# Fitting a nanobody to a DUF1330 domain-containing protein

The site on this DUF1330 domain-containing protein poses a mixed chemical problem. Its largely helical surface sets alanines and larger hydrophobic residues among charged ones, so a nanobody must cover nonpolar patches without burying unpaired charges.

Target sequence: MSVMQKHDLEKYAEYSAQGFVSLNGIECEVIVGEGIELLEGAPPGSSVVIIRFPDNDAAMRWYRSEAYQKAIPMRHAAADTAFVLHFTDNK

Starting nanobody: QVQLVESGGGLVQAGGSLRLSCAASGFTYPIVAVYWYRQAPGKEREWVAAIIIREDIKRYADSVKGRFTISRDNAKNTVYLQMNSLKPEDTAVYYCNVFTSDEDDNVEKYWGQGTQVTVSA

Computed backbone of the complex, before any changes:
């Protein structure tokens, strides 16, 4: 799960393209949130991406992959990243 | 060799419709994403719409949501922007920005030359 505030949309497009390419051949569900409505608290950013993987190891292999790691500098150039979280569905 | 050609721009009255095309040719590597931008005179270029091809994720700027629709031809080398309920504020040069992915997952970007859209009051 990532939350960020975009400040350069053209550079963000480069990050987004590289990010989706890094998911090629990986089983996952991608949820891209826009139009975020604040119900309580202070929002850390206006953009949310959630990616669901089949297990924790799959998520970490993707995050640490060469294909995604080369996208991270693009994200930092395009947006203020509030956080990137990894957590387990407690089932 | 590699070419991006925007077409479908023109002069239209407010409330009218236009359909823009972004036609890609000569690309060696598959297209993974297409973005539409516009630039009005004296303003910064702004994002309008995007499609992430494989995932079929379509995104729109707030100013165009419900009026514009991005779509892709089954032939997969042309992306369209259907613009309905046009307003004078939509007057701009419209550009397509195409991203490709090579065998090493390196992404490259390409820009078209733009097509003029003019919406009269």
């Amino acid at each position: 799960m990532s939350v960020m505030q975009k400040h350069d949309l053209e550079k963000y497009a480069e990050y987004s393209a590289q990010g989706f390419v890094s998911l090629n051949g990986i089983e996952c569900e991608v949820i891209v949130g826009e139009g975020i409505e604040l119900l309580e608290g202070a929002p850390p950013g206006s953009s949310v991406v959630i990616i669901r993987f089949p297990d924790n190891d799959a998520a970490m292999r993707w995050y640490r992959s060469e294909a995604y790691q080369k996208a991270i500098p693009m994200r930092h150039a395009a947006a203020d990243t509030a956080f990137v979280l990894h957590f387990t569905d407690n089932k | 060799q590699v070419q991006l050609v925007e077409s479908g721009g023109g002069l239209v009255q407010a409330g009218g419709s236009l359909r823009l095309s972004c036609a890609a040719s000569g690309f060696t590597y598959p297209i993974v994403a297409v973005y539409w931008y516009r630039q009005a005179p004296g303003k910064e270029r702004e994002w309008v719409a995007a499609i992430i091809i494989r995932e079929d994720i379509k995104r729109y700027a707030d100013s165009v949501k419900g009026r514009f629709t991005i779509s892709r031809d089954n032939a997969k080398n042309t992306v369209y922007l259907q613009m309905n309920s046009l307003k004078p504020e939509d007057t701009a040069v419209y550009y397509c920005n195409v991203f490709t992915s090579d065998e090493d997952d390196n992404v490259e970007k390409y820009w078209g030359q733009g097509t003029q859209v003019t919406v009269s009051a």

All structures and binding changes here are computed predictions, not laboratory measurements. Residues are numbered sequentially along each chain. Each mutant is built on and compared with the baseline, the best design so far.

## Y35R

Flag on Y35R: possible affinity loss is predicted. In CDR1, tyrosine and arginine both rest against target Ala13. That methyl group cannot offset a positive charge, which may explain the cost. The nanobody keeps Tyr35.

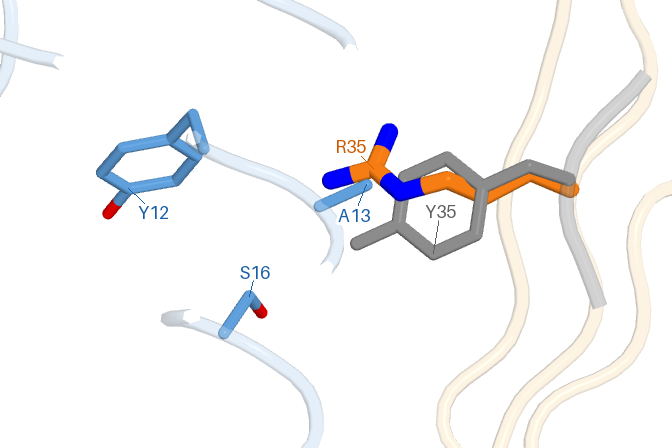
Y35R, with the old side chain gray, the new one orange, and target Tyr12, Ala13 and Ser16 blue. Each close-up shows one of several predicted models, with close polar atoms joined by dashes; the text goes by what most predictions agree on, which may be fewer bonds.

## E55Q

E55Q is predicted to be neutral for binding. Acid and amide alike lie against target Phe20 from this CDR2 position, so removing the charge alone seems to offer little. The baseline stands.

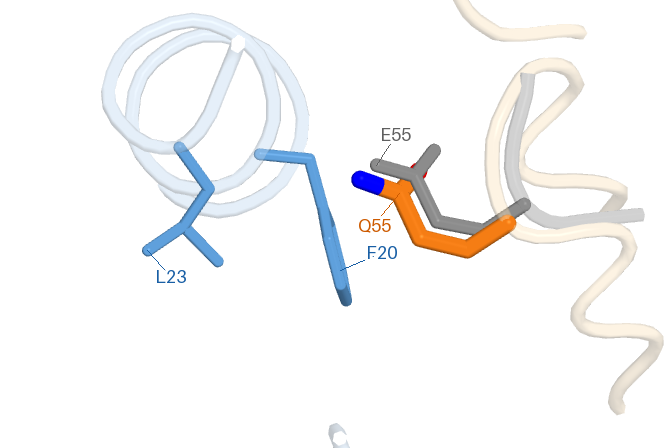
E55Q beside target Phe20 and Leu23.

## D105Q

Modeled here is D105Q, which appears to leave binding unaffected. This CDR3 residue keeps its backbone hydrogen bond to target Gln18, trades one with target Lys70 for one to the target Val21 backbone, and reaches target Ala67. The exchanges may cancel, and the mutation is dropped.

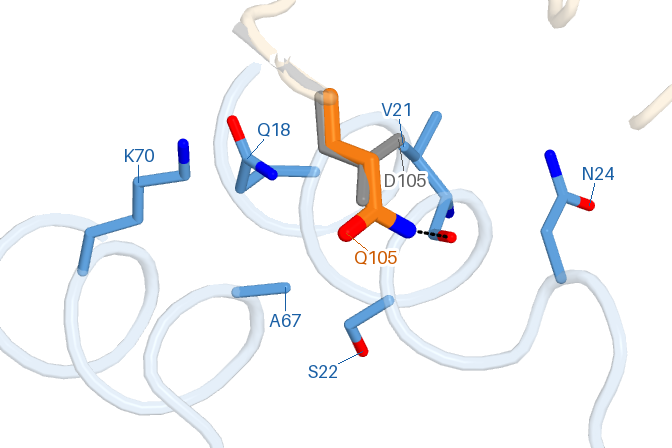
D105Q among target Gln18, Val21, Ala67 and Lys70.

## R54L+F99G

Flag on R54L+F99G: affinity is predicted to fall. CDR2 Arg54 hydrogen-bonds to target Asn24, while CDR3 Phe99 covers target Ala13, Glu14 and Ala17. Neither replacement holds a steady contact, and framework Arg45 loses its salt bridge to target Glu10. Either mutation could be responsible, and neither is kept.

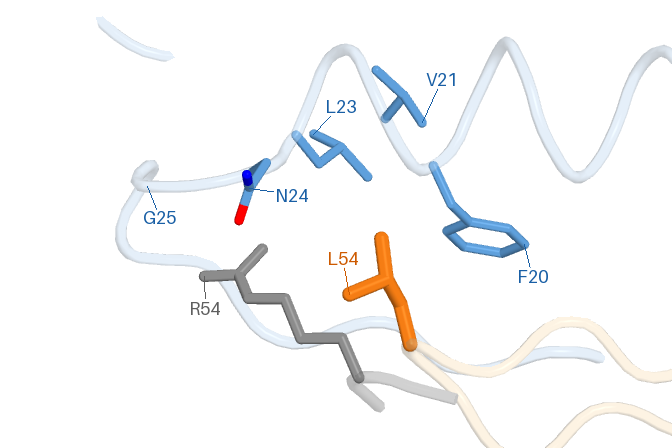
R54L near target Phe20, Leu23 and Asn24.

## A33Y+V107N

A33Y+V107N is predicted to be strongly unfavorable for binding, and is discarded. In the baseline, CDR1 Ala33 grazes target Ala17, and CDR3 Val107 sits against target Ala17, Gln18 and Val21. The mutant cannot be placed reliably, so crowding by tyrosine or burial of a polar amide remains conjecture.

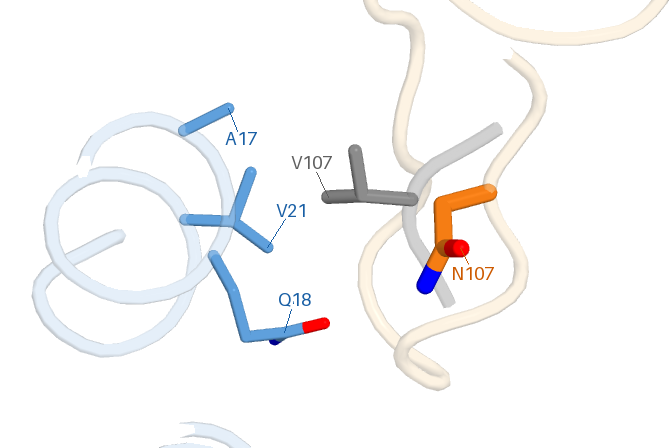
V107N laid onto the baseline pose, beside target Ala17, Gln18 and Val21.

## D104R

The modeled mutation is D104R, and binding appears unchanged. This CDR3 residue hydrogen-bonds to target Lys70 through its backbone in both versions, which probably explains why charge reversal matters little. The nanobody retains Asp104.

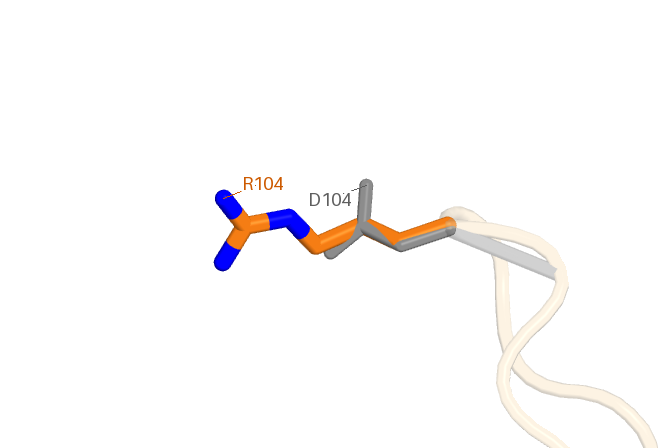
D104R, with no target residue close enough to draw.

## F99H+K109D

Flag on F99H+K109D: a large affinity loss is predicted, and no reliable pose emerges. In CDR3, histidine makes the ring covering target Ala13 and Ala17 more polar, while aspartate replaces a salt bridge to target Glu14 with potential repulsion. Their effects cannot be separated, and the baseline holds.

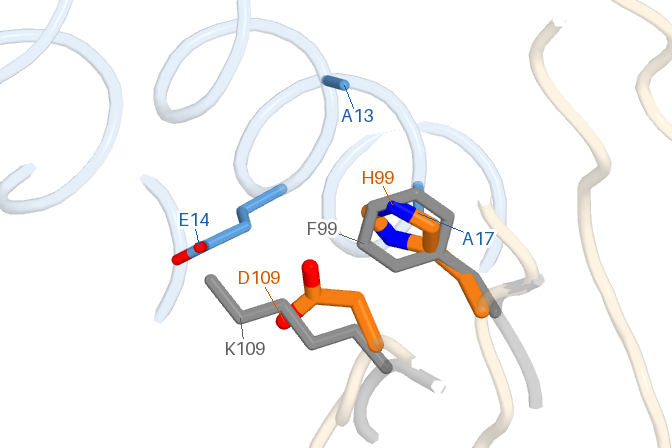
F99H+K109D with target Ala13, Glu14 and Ala17.

## V107A

V107A is predicted to be favorable for binding. Alanine gives up target Val21 but stays against target Ala17 and Gln18, gaining a backbone hydrogen bond to the latter. Framework Trp111 leaves target Glu10. A smaller side chain plausibly lets CDR3 settle closer to the helix. This mutant becomes the baseline.

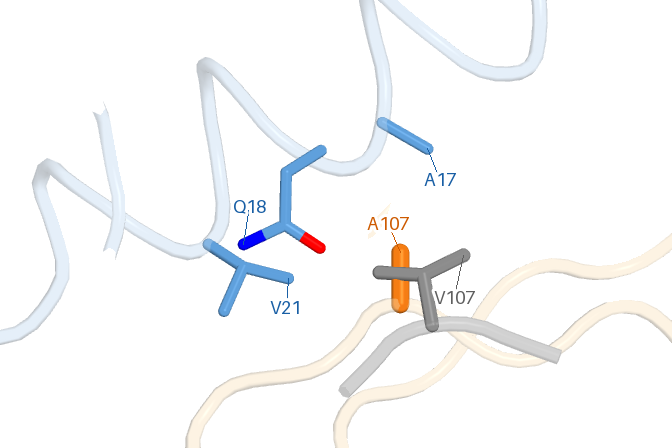
V107A beside target Ala17, Gln18 and Val21.

## F99Y

What is modeled in this case is F99Y, and it appears to leave binding unaffected. Both rings cover target Ala13, Glu14 and Ala17, and the hydroxyl finds no hydrogen-bond partner on the target. The baseline keeps Phe99.

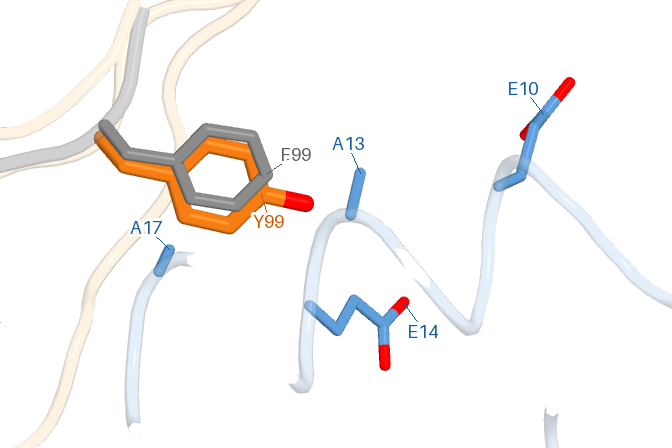
F99Y near target Glu10, Ala13, Glu14 and Ala17.

## E55F+F99Y

Flag on E55F+F99Y: possible affinity gain is predicted. Nanobody Phe55 keeps glutamate's contacts with target Phe20 and Val30 and adds target Cys28, while nanobody Tyr99 lets go of target Ala13. Nanobody Arg54 gains a hydrogen bond to the target Ile26 backbone.

Because F99Y alone is neutral, E55F is the likelier source, presumably because an aromatic ring suits this hydrophobic patch better than an acid or amide. Both mutations enter the baseline.

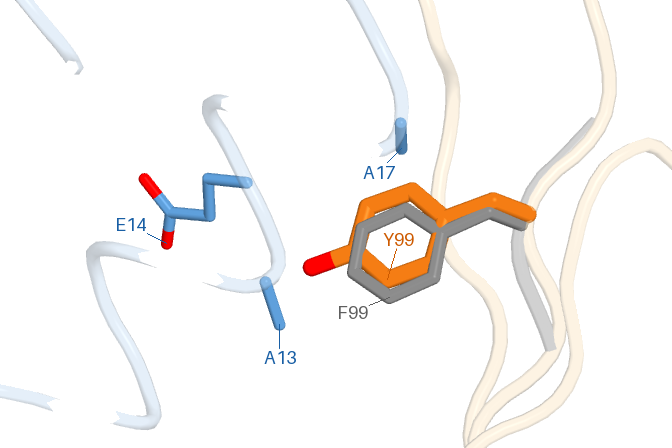
F99Y in the double mutant, with target Ala13, Glu14 and Ala17.

## R59K

R59K is expected to be neutral for binding. The CDR2 side chain shifts from target Glu34 to target Val32, but its positive charge remains near target Lys6, so any repulsion probably persists. The nanobody keeps Arg59.

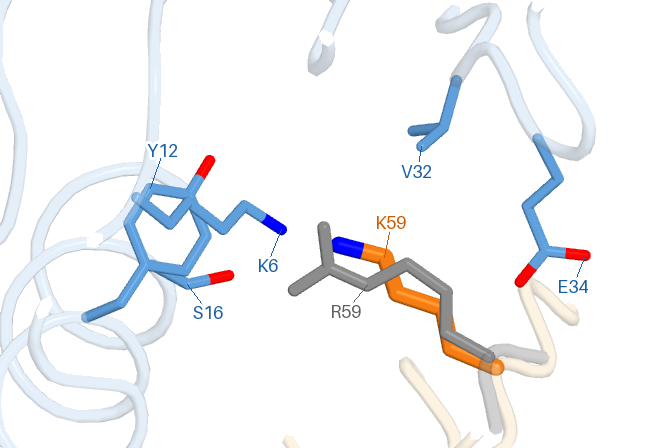
R59K among target Lys6, Val32 and Glu34.

## Y35L+S101P

Modeled here is Y35L+S101P, which appears to enhance binding. Nanobody Leu35 forfeits tyrosine's hydrogen bond to the target Ala13 backbone but nestles against target Ala13 and Glu14. CDR3 Pro101 keeps serine's contact with target Val21, adds target Asn24, and may stiffen the loop.

The framework adjusts too: Tyr37 and Trp47 gain hydrogen bonds to target Glu14 and Glu10, respectively, while Arg45 loses its salt bridge. Neither mutation can take sole credit, and both join the baseline.

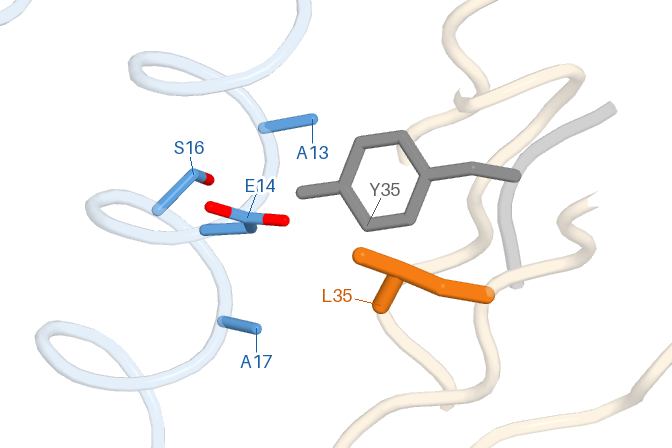
Y35L beside target Ala13, Glu14, Ser16 and Ala17.

## R54I+Y99N

Flag on R54I+Y99N: predicted affinity drops sharply. Nanobody Arg54 hydrogen-bonds to the backbone of target Leu23 and Ile26, whereas isoleucine has no side-chain donor and makes no lasting contact. Nanobody Asn99 retains target Ala17 but loses target Gln18. This pair alone cannot apportion the loss, and it is dropped.

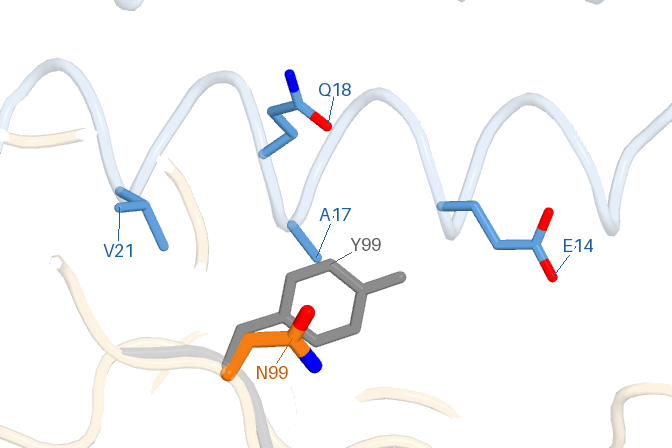
Y99N in the double mutant, with target Glu14, Ala17, Gln18 and Val21.

## R59K+D105S

R59K+D105S is computed to be neutral for binding. Nanobody Lys59 exchanges a salt bridge to target Glu34 for contact with target Tyr12 and Ala13, perhaps an even trade. Nanobody residue 105 only brushes the target in either form. The baseline is unchanged.

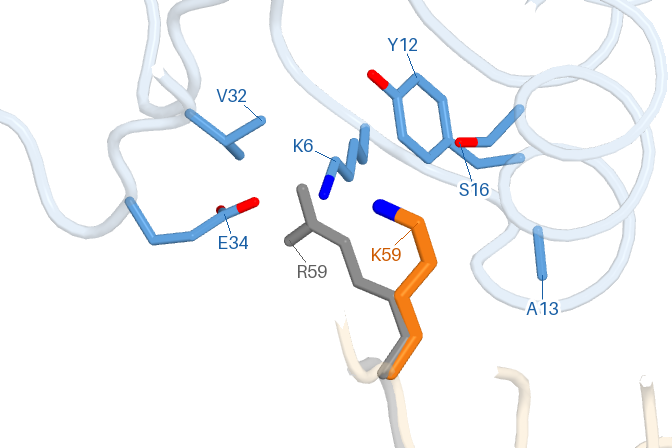
R59K near target Lys6, Tyr12, Ala13 and Glu34.

## K58T

The modeled mutation is K58T, and it appears to leave binding as it is. Neither side chain steadily engages the target from this CDR2 position, so there is probably little to gain or lose. The nanobody retains Lys58.

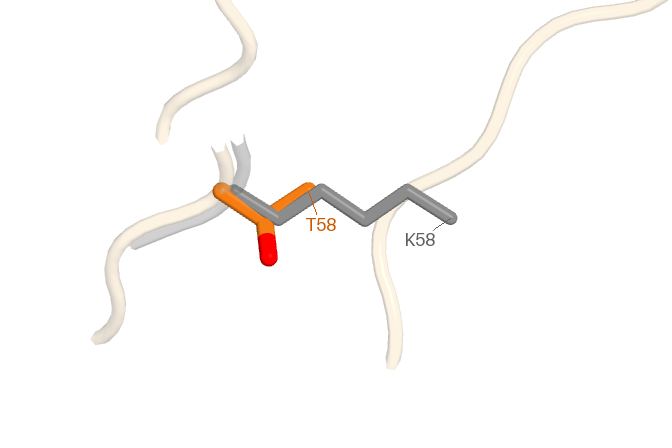
K58T, with no target residue near enough to show.

## L35S

Flag on L35S: a possible no-op for predicted affinity. Serine merely skims target Ala13 and leaves target Glu14. Framework Tyr37 and Trp47 lose their hydrogen bonds, but the salt bridge from Arg45 to target Glu10 returns, possibly compensating. The baseline keeps Leu35.

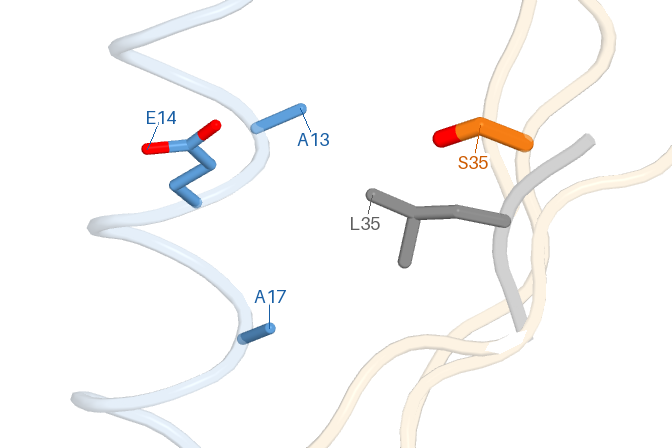
L35S beside target Ala13, Glu14 and Ala17.

## Y99N

Y99N is predicted to be neutral for binding, and is not adopted. Asparagine holds target Ala17 and loses target Gln18, so the ring seems dispensable in this baseline. The steep decline of R54I+Y99N therefore points to losing nanobody Arg54, although the two mutations may interact.

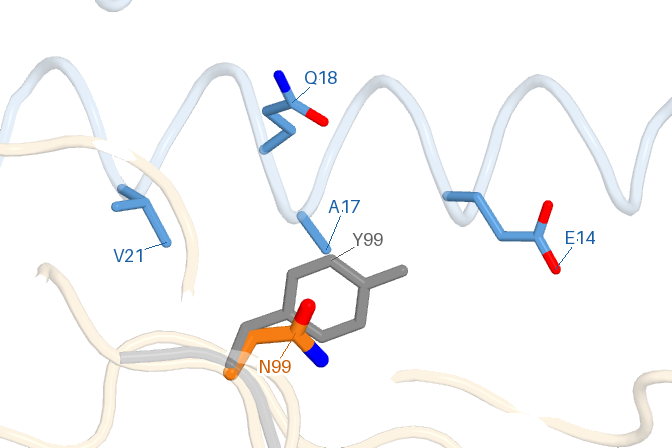
Y99N with target Glu14, Ala17, Gln18 and Val21.

## What this target wants from a binder

The best design carries Y35L+E55F+F99Y+S101P+V107A. It is predicted to bind far better than the starting nanobody, with a confidently modeled interface.

Final nanobody: QVQLVESGGGLVQAGGSLRLSCAASGFTYPIVAVLWYRQAPGKEREWVAAIIIRFDIKRYADSVKGRFTISRDNAKNTVYLQMNSLKPEDTAVYYCNVYTPDEDDNAEKYWGQGTQVTVSA

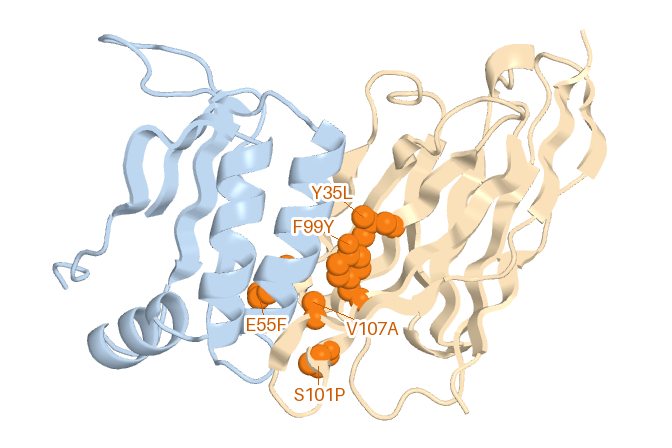
The final complex, with the target pale blue, the nanobody pale orange and the mutated side chains as orange spheres.

The predictions favor hydrophobic cover for target Phe20, supplied by nanobody Val32, Ile52, Phe55 and Ile57, with the ring at 55 also reaching target Val30. Beside this cluster, they favor arginine at nanobody position 54, donating hydrogen bonds to the target backbone.

Along the target helix, they favor a small alanine at nanobody position 107 and the pairing of Leu35 with Pro101, although serine also serves at 35. Framework Tyr37 and Trp47 hydrogen-bond to the target's glutamates. Nanobody position 99 touches target Ala17 as phenylalanine, tyrosine or asparagine, and positions 58, 59, 104 and 105 tolerate the substitutions tried.

The predictions disfavor arginine at nanobody position 35 and, by inference, aliphatic replacements for Arg54. They also weigh heavily against A33Y+V107N and F99H+K109D, though only as pairs.